Designing a minibinder for ribosomal RNA large subunit methyltransferase H

The binder covers a surface formed by several helices and an adjoining loop of the target, ribosomal RNA large subunit methyltransferase H from Betaproteobacteria. Nonpolar side chains mix there with polar and charged ones. None of these binders has been made or tested, so all structures and binding effects are predictions.

Target: MRSLVLSLGHRPAAWIDEACKQYSSRLPKDWEIQWRELRAEPRSPSSPACQYMLREAQRIETSLQSGSFVMVALDERGSRLNSLQFAAQCGKWHEQGEQPAFVIGGADGLHPRIRDQAKLNLQLSSFTLPHGLVRVVIAEQLFRAWSILQQHPYHRA

Starting binder, a helical protein of 84 residues: MSLIEQLEEFLRFFEKFPKNHGIIGLLIALKYLLEEVEDEEIFRRLKKIAEKAAEKFESGTYTDEDFEEALEEIYEVMKEYERR

A model of the two together, with the target as the first chain:
Amino acid sequence: MRSLVLSLGHRPAAWIDEACKQYSSRLPKDWEIQWRELRAEPRSPSSPACQYMLREAQRIETSLQSGSFVMVALDERGSRLNSLQFAAQCGKWHEQGEQPAFVIGGADGLHPRIRDQAKLNLQLSSFTLPHGLVRVVIAEQLFRAWSILQQHPYHRA
Amino acid sequence: MSLIEQLEEFLRFFEKFPKNHGIIGLLIALKYLLEEVEDEEIFRRLKKIAEKAAEKFESGTYTDEDFEEALEEIYEVMKEYERR
């Protein structure tokens, strides 16, 4: 199962990339994580957040038009899946030849149109994660999901 | 593997990073502890620790003292949970 992680904003700090690699480098080639950063909309105090979020939503939609992605919105109000449930979902995507795109919103979150069209709205944690660390958590979740499906000791340890 | 051992495994995984980067290991450990804890009081205490650490990190006010305090609080909560 190849996956895309799509985020709004600047490229992450080098230490964040290194943390992601601690998990992504251990995945087999057919589970490769592709990373894509989209330009966040410039914020202005005089403009409403929904305007920025809508323009960012349009960039997300355009970015995903070139492929057959299963859109997964990373959302604090989304469905909570434990590690076994998330691994089972990844197993279904893998067997069906599907490629999930995990969408990380900007500072103000995701526009409702992204949440409404996503195949899955996924809550990664029962507390609000620091925005810059969300990519590390999804990398760890994907490695754990692969480990569960392969019965690798990482999950059992 | 006990919940304390799971916490220690995540902290060990990120040990090679500077202390301020140990927050990744701390928050991932708390994420999984919160998935496994069935006691409502223990859950709320762990969640409060996670929220405080995450907020300080997001605001740029997170310090080495904050990391050490959070770790002590987590160990105290987890020791109480294991007695129950």

Each variant carries one mutation in the binder and is compared with the reference, the best design so far.

If we introduce p.Phe13Gln, should we expect the binder to improve?

Prediction: Yes, improvement is expected. In the binder's first helix, Phe13 rests against target Gln22 and Tyr23. Glutamine hydrogen-bonds to Tyr23, and a backbone hydrogen bond forms with Gln22. Both neighbours have polar groups, which may explain why a polar partner suits them. This variant becomes the reference.

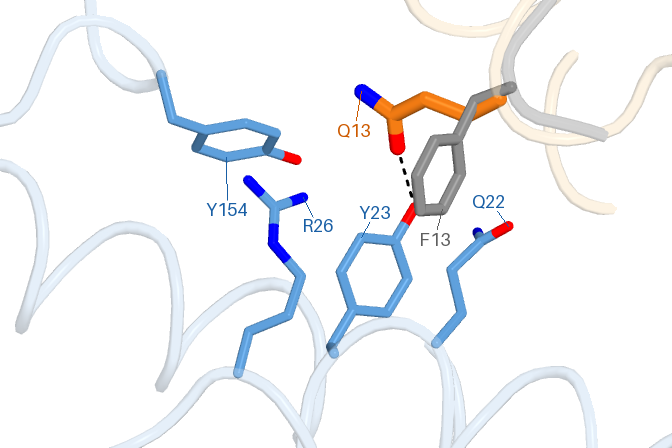
Mutation p.Phe13Gln near target Gln22 and Tyr23, with the old side chain gray, the new one orange and target residues blue. The close-ups each come from a single predicted structure, whose polar contacts are dashed; the text follows the consensus of the predictions, so the two can differ.

Should we expect p.Phe57Ile to boost binding?

Prediction: No, expect a decline. From the binder's third helix, Phe57 spans target Trp15, Pro130 and Leu133. Isoleucine keeps only Pro130. It is still hydrophobic, but apparently lacks the reach and flat face needed to cover this patch.

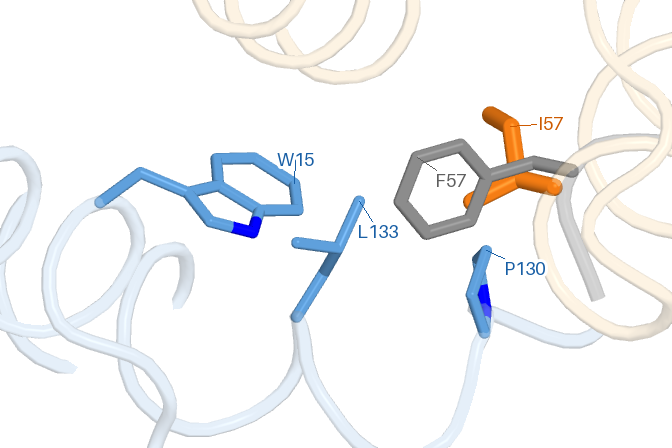
Mutation p.Phe57Ile with target Trp15, Pro130 and Leu133.

Were the binder to carry p.Leu27Phe, how would it fare?

Prediction: Likely worse than the reference. Leu27, in the binder's second helix, lies against target Phe127 and Pro130. Phenylalanine keeps these and adds Leu133, but binder Phe10, Phe14 and Phe17 lose contacts elsewhere. The bulkier ring may shift how the binder sits.

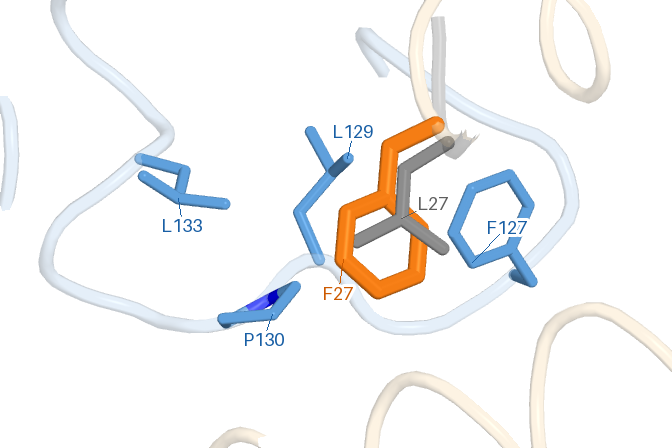
Mutation p.Leu27Phe with target Phe127, Pro130 and Leu133.

If we introduce p.Phe17Trp, should the binder improve?

Prediction: No, expect no meaningful change. Phe17, in the loop after the binder's first helix, touches target Ala19. Tryptophan also reaches Gln22, while binder Phe10, Phe14 and Ile24 lose contacts. The gain and losses may cancel, and phenylalanine stays.

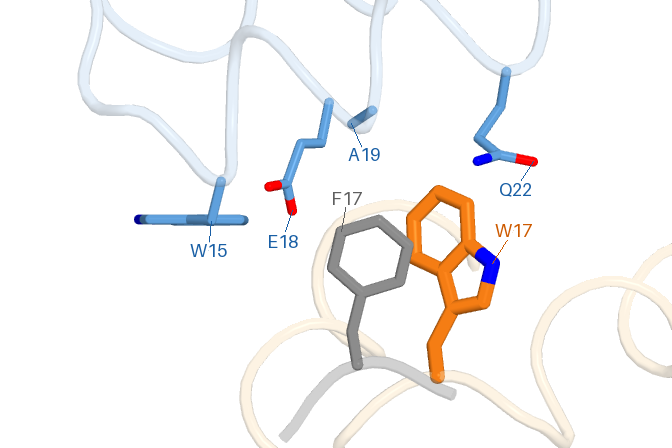
Mutation p.Phe17Trp with target Ala19 and Gln22.

Should we expect p.Ile24Arg to strengthen binding?

Prediction: No, expect a steep decline. Ile24, in the binder's second helix, nestles against target Trp15, Leu133 and Val136. With arginine, the binder cannot be placed reliably on the target. Burying a long, charged side chain among these nonpolar residues is probably too costly.

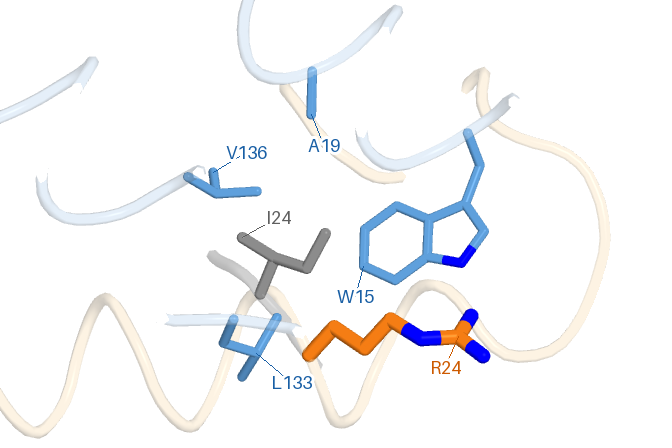
Mutation p.Ile24Arg with target Trp15, Leu133 and Val136.

Were the binder to carry p.Leu27Lys, how would it compare?

Prediction: Likely far worse than the reference. The modelled binding arrangement becomes uncertain, so lysine's contacts cannot be read. Leucine's partners, target Phe127 and Pro130, offer nothing to balance a charge. Taken with the phenylalanine variant, this suggests the site needs both nonpolar character and moderate size.

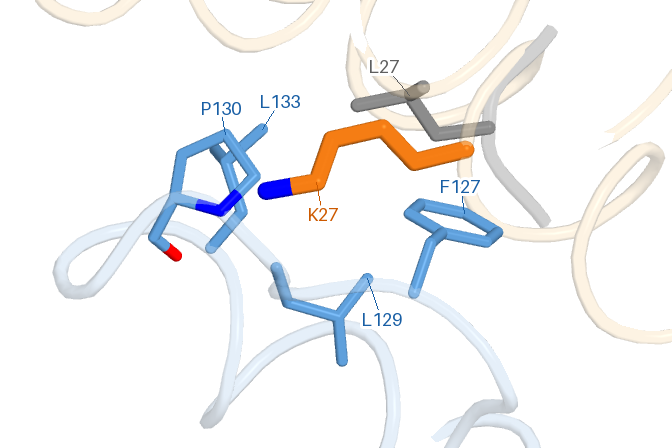
Mutation p.Leu27Lys, laid onto the earlier design's pose, with target Phe127 and Pro130.

If we introduce p.Leu30Gln, should we expect a better binder?

Prediction: Yes, improvement is expected. Leu30, in the binder's second helix, only grazes target Phe127, whereas glutamine lies against it. Binder Phe14 gains contact with target Ala19, and binder Phe17 with target Trp15. Binder Lys31 trades a hydrogen bond to target Gln141 for packing against it. Glutamine may suit this spot because it can touch the ring while leaving its amide in water. The reference now carries p.Phe13Gln + p.Leu30Gln.

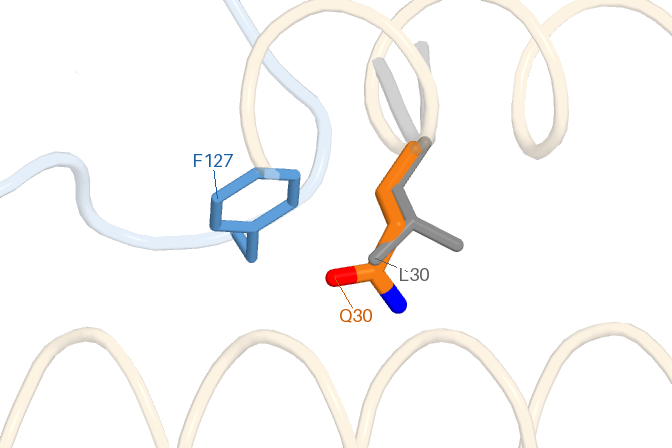
Mutation p.Leu30Gln with target Phe127.

Should we expect p.Ala50Gly to boost binding?

Prediction: No, expect a decline. Ala50, in the binder's third helix, sets its methyl group against target Phe127, and glycine leaves hardly any contact. Glycine also tends to destabilize helices. A new salt bridge from binder Lys16 to target Glu18 apparently does not compensate.

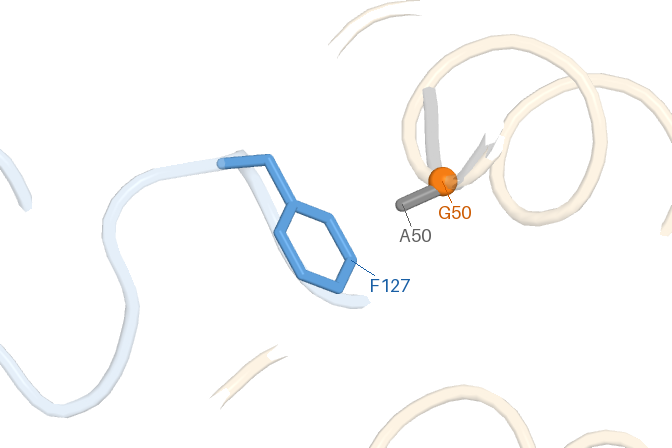
Mutation p.Ala50Gly with target Phe127.

Were the binder to carry p.His21Tyr, how would it fare?

Prediction: Likely worse than the reference. His21, early in the binder's second helix, leans on target Trp15. Tyrosine does the same and nothing else changes at the interface, so the contacts do not explain the decline.

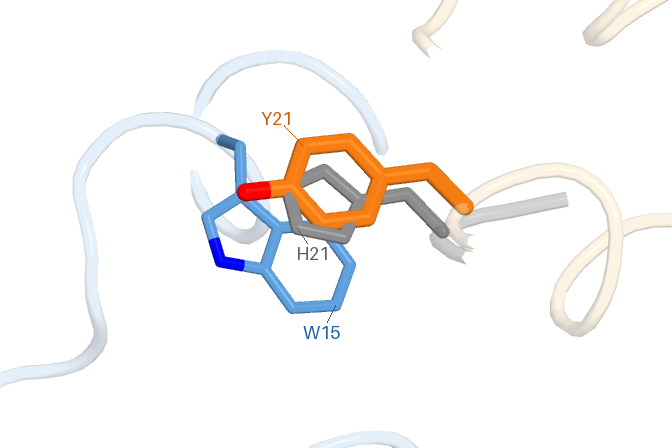
Mutation p.His21Tyr with target Trp15.

If we introduce p.Phe14Ala, should the binder improve?

Prediction: No, expect a large decline. Phe14, in the binder's first helix, covers target Ala19 and Tyr23, while alanine makes no lasting contact. Binder Phe10 and Phe17 find new partners, and binder Gln13 loses its hydrogen bonds to target Gln22 and Tyr23. The ring seems both to fill space and to hold its neighbours in position.

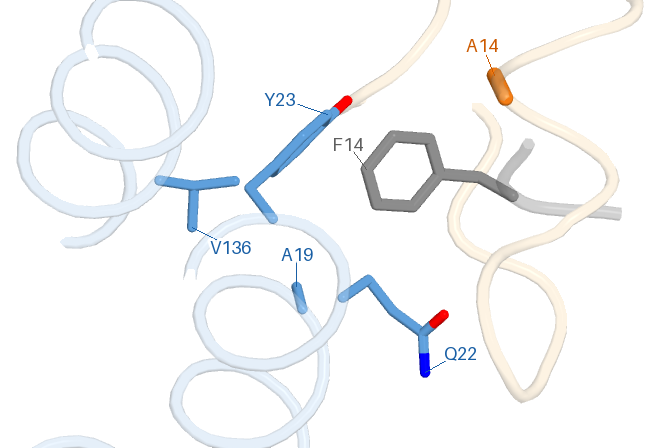
Mutation p.Phe14Ala with target Ala19, Gln22 and Tyr23.

Should we expect p.Phe17Trp to boost binding now that the reference carries Gln30?

Prediction: No, expect a decline. Binder Phe17 now touches target Trp15, Glu18 and Ala19. Tryptophan keeps Ala19 and reaches Gln22 but gives up the others, and binder Gln13 loses its backbone hydrogen bond to Gln22. The same mutation was neutral earlier, perhaps because phenylalanine then had less to lose.

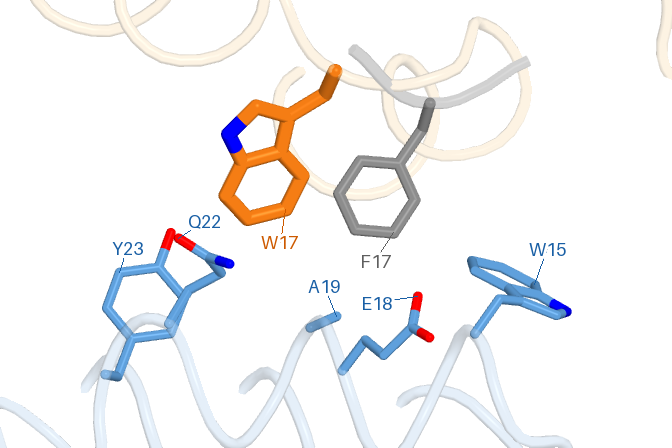
Mutation p.Phe17Trp with target Trp15, Glu18, Ala19 and Gln22.

Were the current reference to carry p.Phe57Ile, how would it fare?

Prediction: Likely far worse. Isoleucine again keeps target Pro130 and loses Trp15 and Leu133. Binder Phe17 also parts from Trp15, and binder Lys31 loses its hydrogen bond to the backbone of target Leu124. Declines in both backgrounds suggest that the aromatic ring matters here.

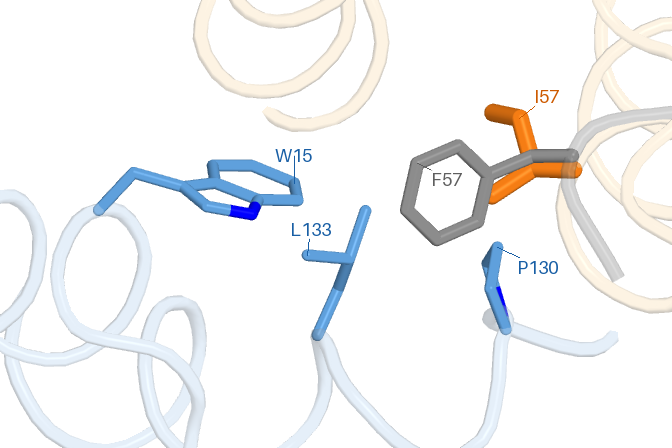
Mutation p.Phe57Ile with target Trp15, Pro130 and Leu133.

If we introduce p.His21Phe, should we expect the binder to improve?

Prediction: No, expect a large decline. Phenylalanine keeps histidine's contact with target Trp15. However, binder Phe17 moves from target Trp15 and Ala19 to Gln22, and binder Gln13 loses its backbone hydrogen bond. Disturbance of this neighbouring stretch may contribute to the drop.

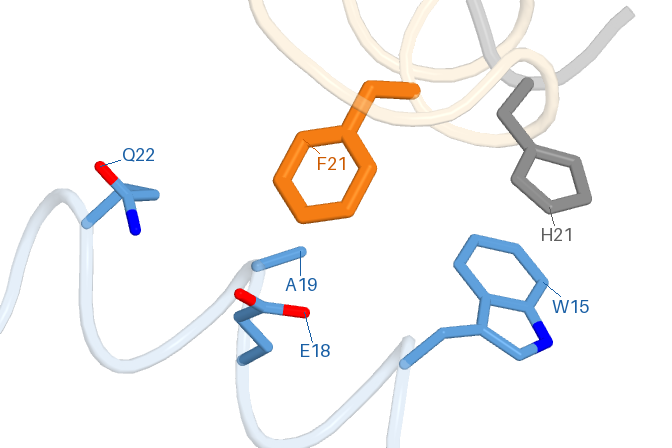
Mutation p.His21Phe, with the old binder laid onto the new pose, near target Trp15, Ala19 and Gln22.

Should we expect p.His21Trp to strengthen binding?

Prediction: No, expect a decline. Tryptophan extends beyond target Trp15 to Glu18, Ala19 and Gln22, but binder Phe10 and Gln13 lose contacts. Tyrosine, phenylalanine and tryptophan all rank below histidine, so its smaller, polar ring may fit this site better.

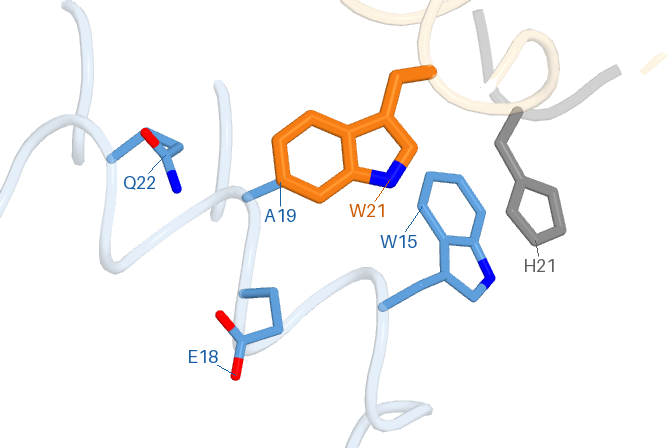
Mutation p.His21Trp with target Trp15, Glu18, Ala19 and Gln22.

Were the binder to carry p.Glu58Gln, how would it compare?

Prediction: Likely on par with the reference. Glu58, in the binder's third helix, hydrogen-bonds to the backbone of target His131, and glutamine preserves that bond. The negative charge therefore seems dispensable. The reference keeps glutamate.

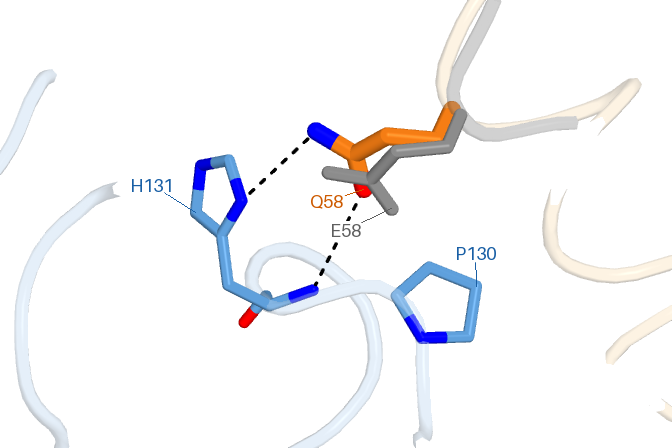
Mutation p.Glu58Gln with target Pro130 and His131.

If we introduce p.Ala50Met, should we expect a better binder?

Prediction: No, expect a decline. Methionine touches target Phe127 as alanine does, while binder Leu27 gains contact with target Leu129 and binder Glu51 with Phe127. These additions do not explain the decline. Since glycine also fares worse, the space may be best matched to a methyl group.

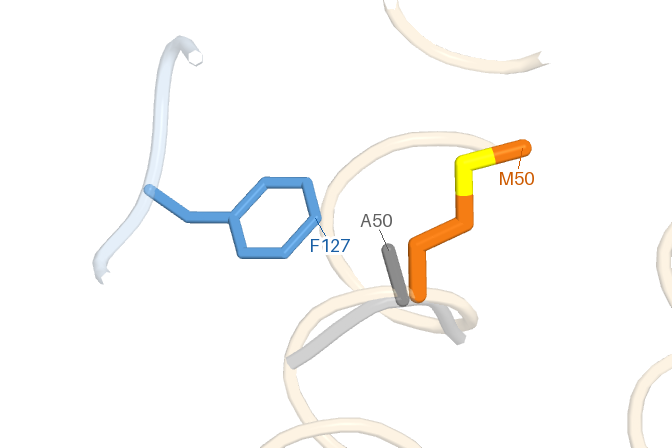
Mutation p.Ala50Met with target Phe127.

The best design overall carries p.Phe13Gln + p.Leu30Gln. It is predicted to be far better than the starting binder, and its interface is modelled with confidence.

Final binder: MSLIEQLEEFLRQFEKFPKNHGIIGLLIAQKYLLEEVEDEEIFRRLKKIAEKAAEKFESGTYTDEDFEEALEEIYEVMKEYERR

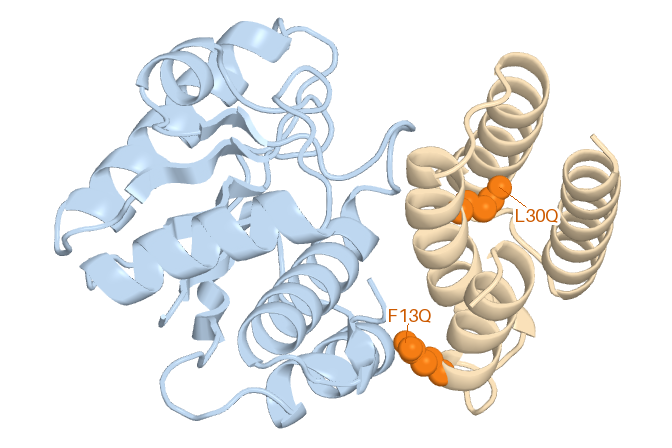
The final complex, with the target pale blue, the binder pale orange and the side chains that differ from the start as orange spheres.

The predictions favor a binder that covers the target's nonpolar patches with closely fitted side chains. Binder positions 14 and 57 want phenylalanine, the first over target Ala19 and Tyr23, the second across Trp15, Pro130 and Leu133. Binder positions 24 and 27 want aliphatic residues, with isoleucine against target Leu133 and Val136 and leucine against Phe127 and Pro130. Near target Trp15, the preferred binder residues are Phe17 and His21, and against target Phe127, binder Ala50.

Polar side chains are favored at binder position 13, where glutamine hydrogen-bonds to target Tyr23, and at position 30, where it lies beside target Phe127. Glutamate and glutamine serve about equally at position 58. Binder Tyr32 also hydrogen-bonds to target Glu140, Gln141 and Arg144, and binder Lys31 and Lys47 to the target's loop backbone, though no variant tests their importance.

The predictions argue against positive charge at binder positions 24 and 27, smaller side chains at 14, 50 and 57, and larger ones at 17, 21, 27 and 50. Added bulk often gains a local contact while costing others, so judge each mutation across the whole interface.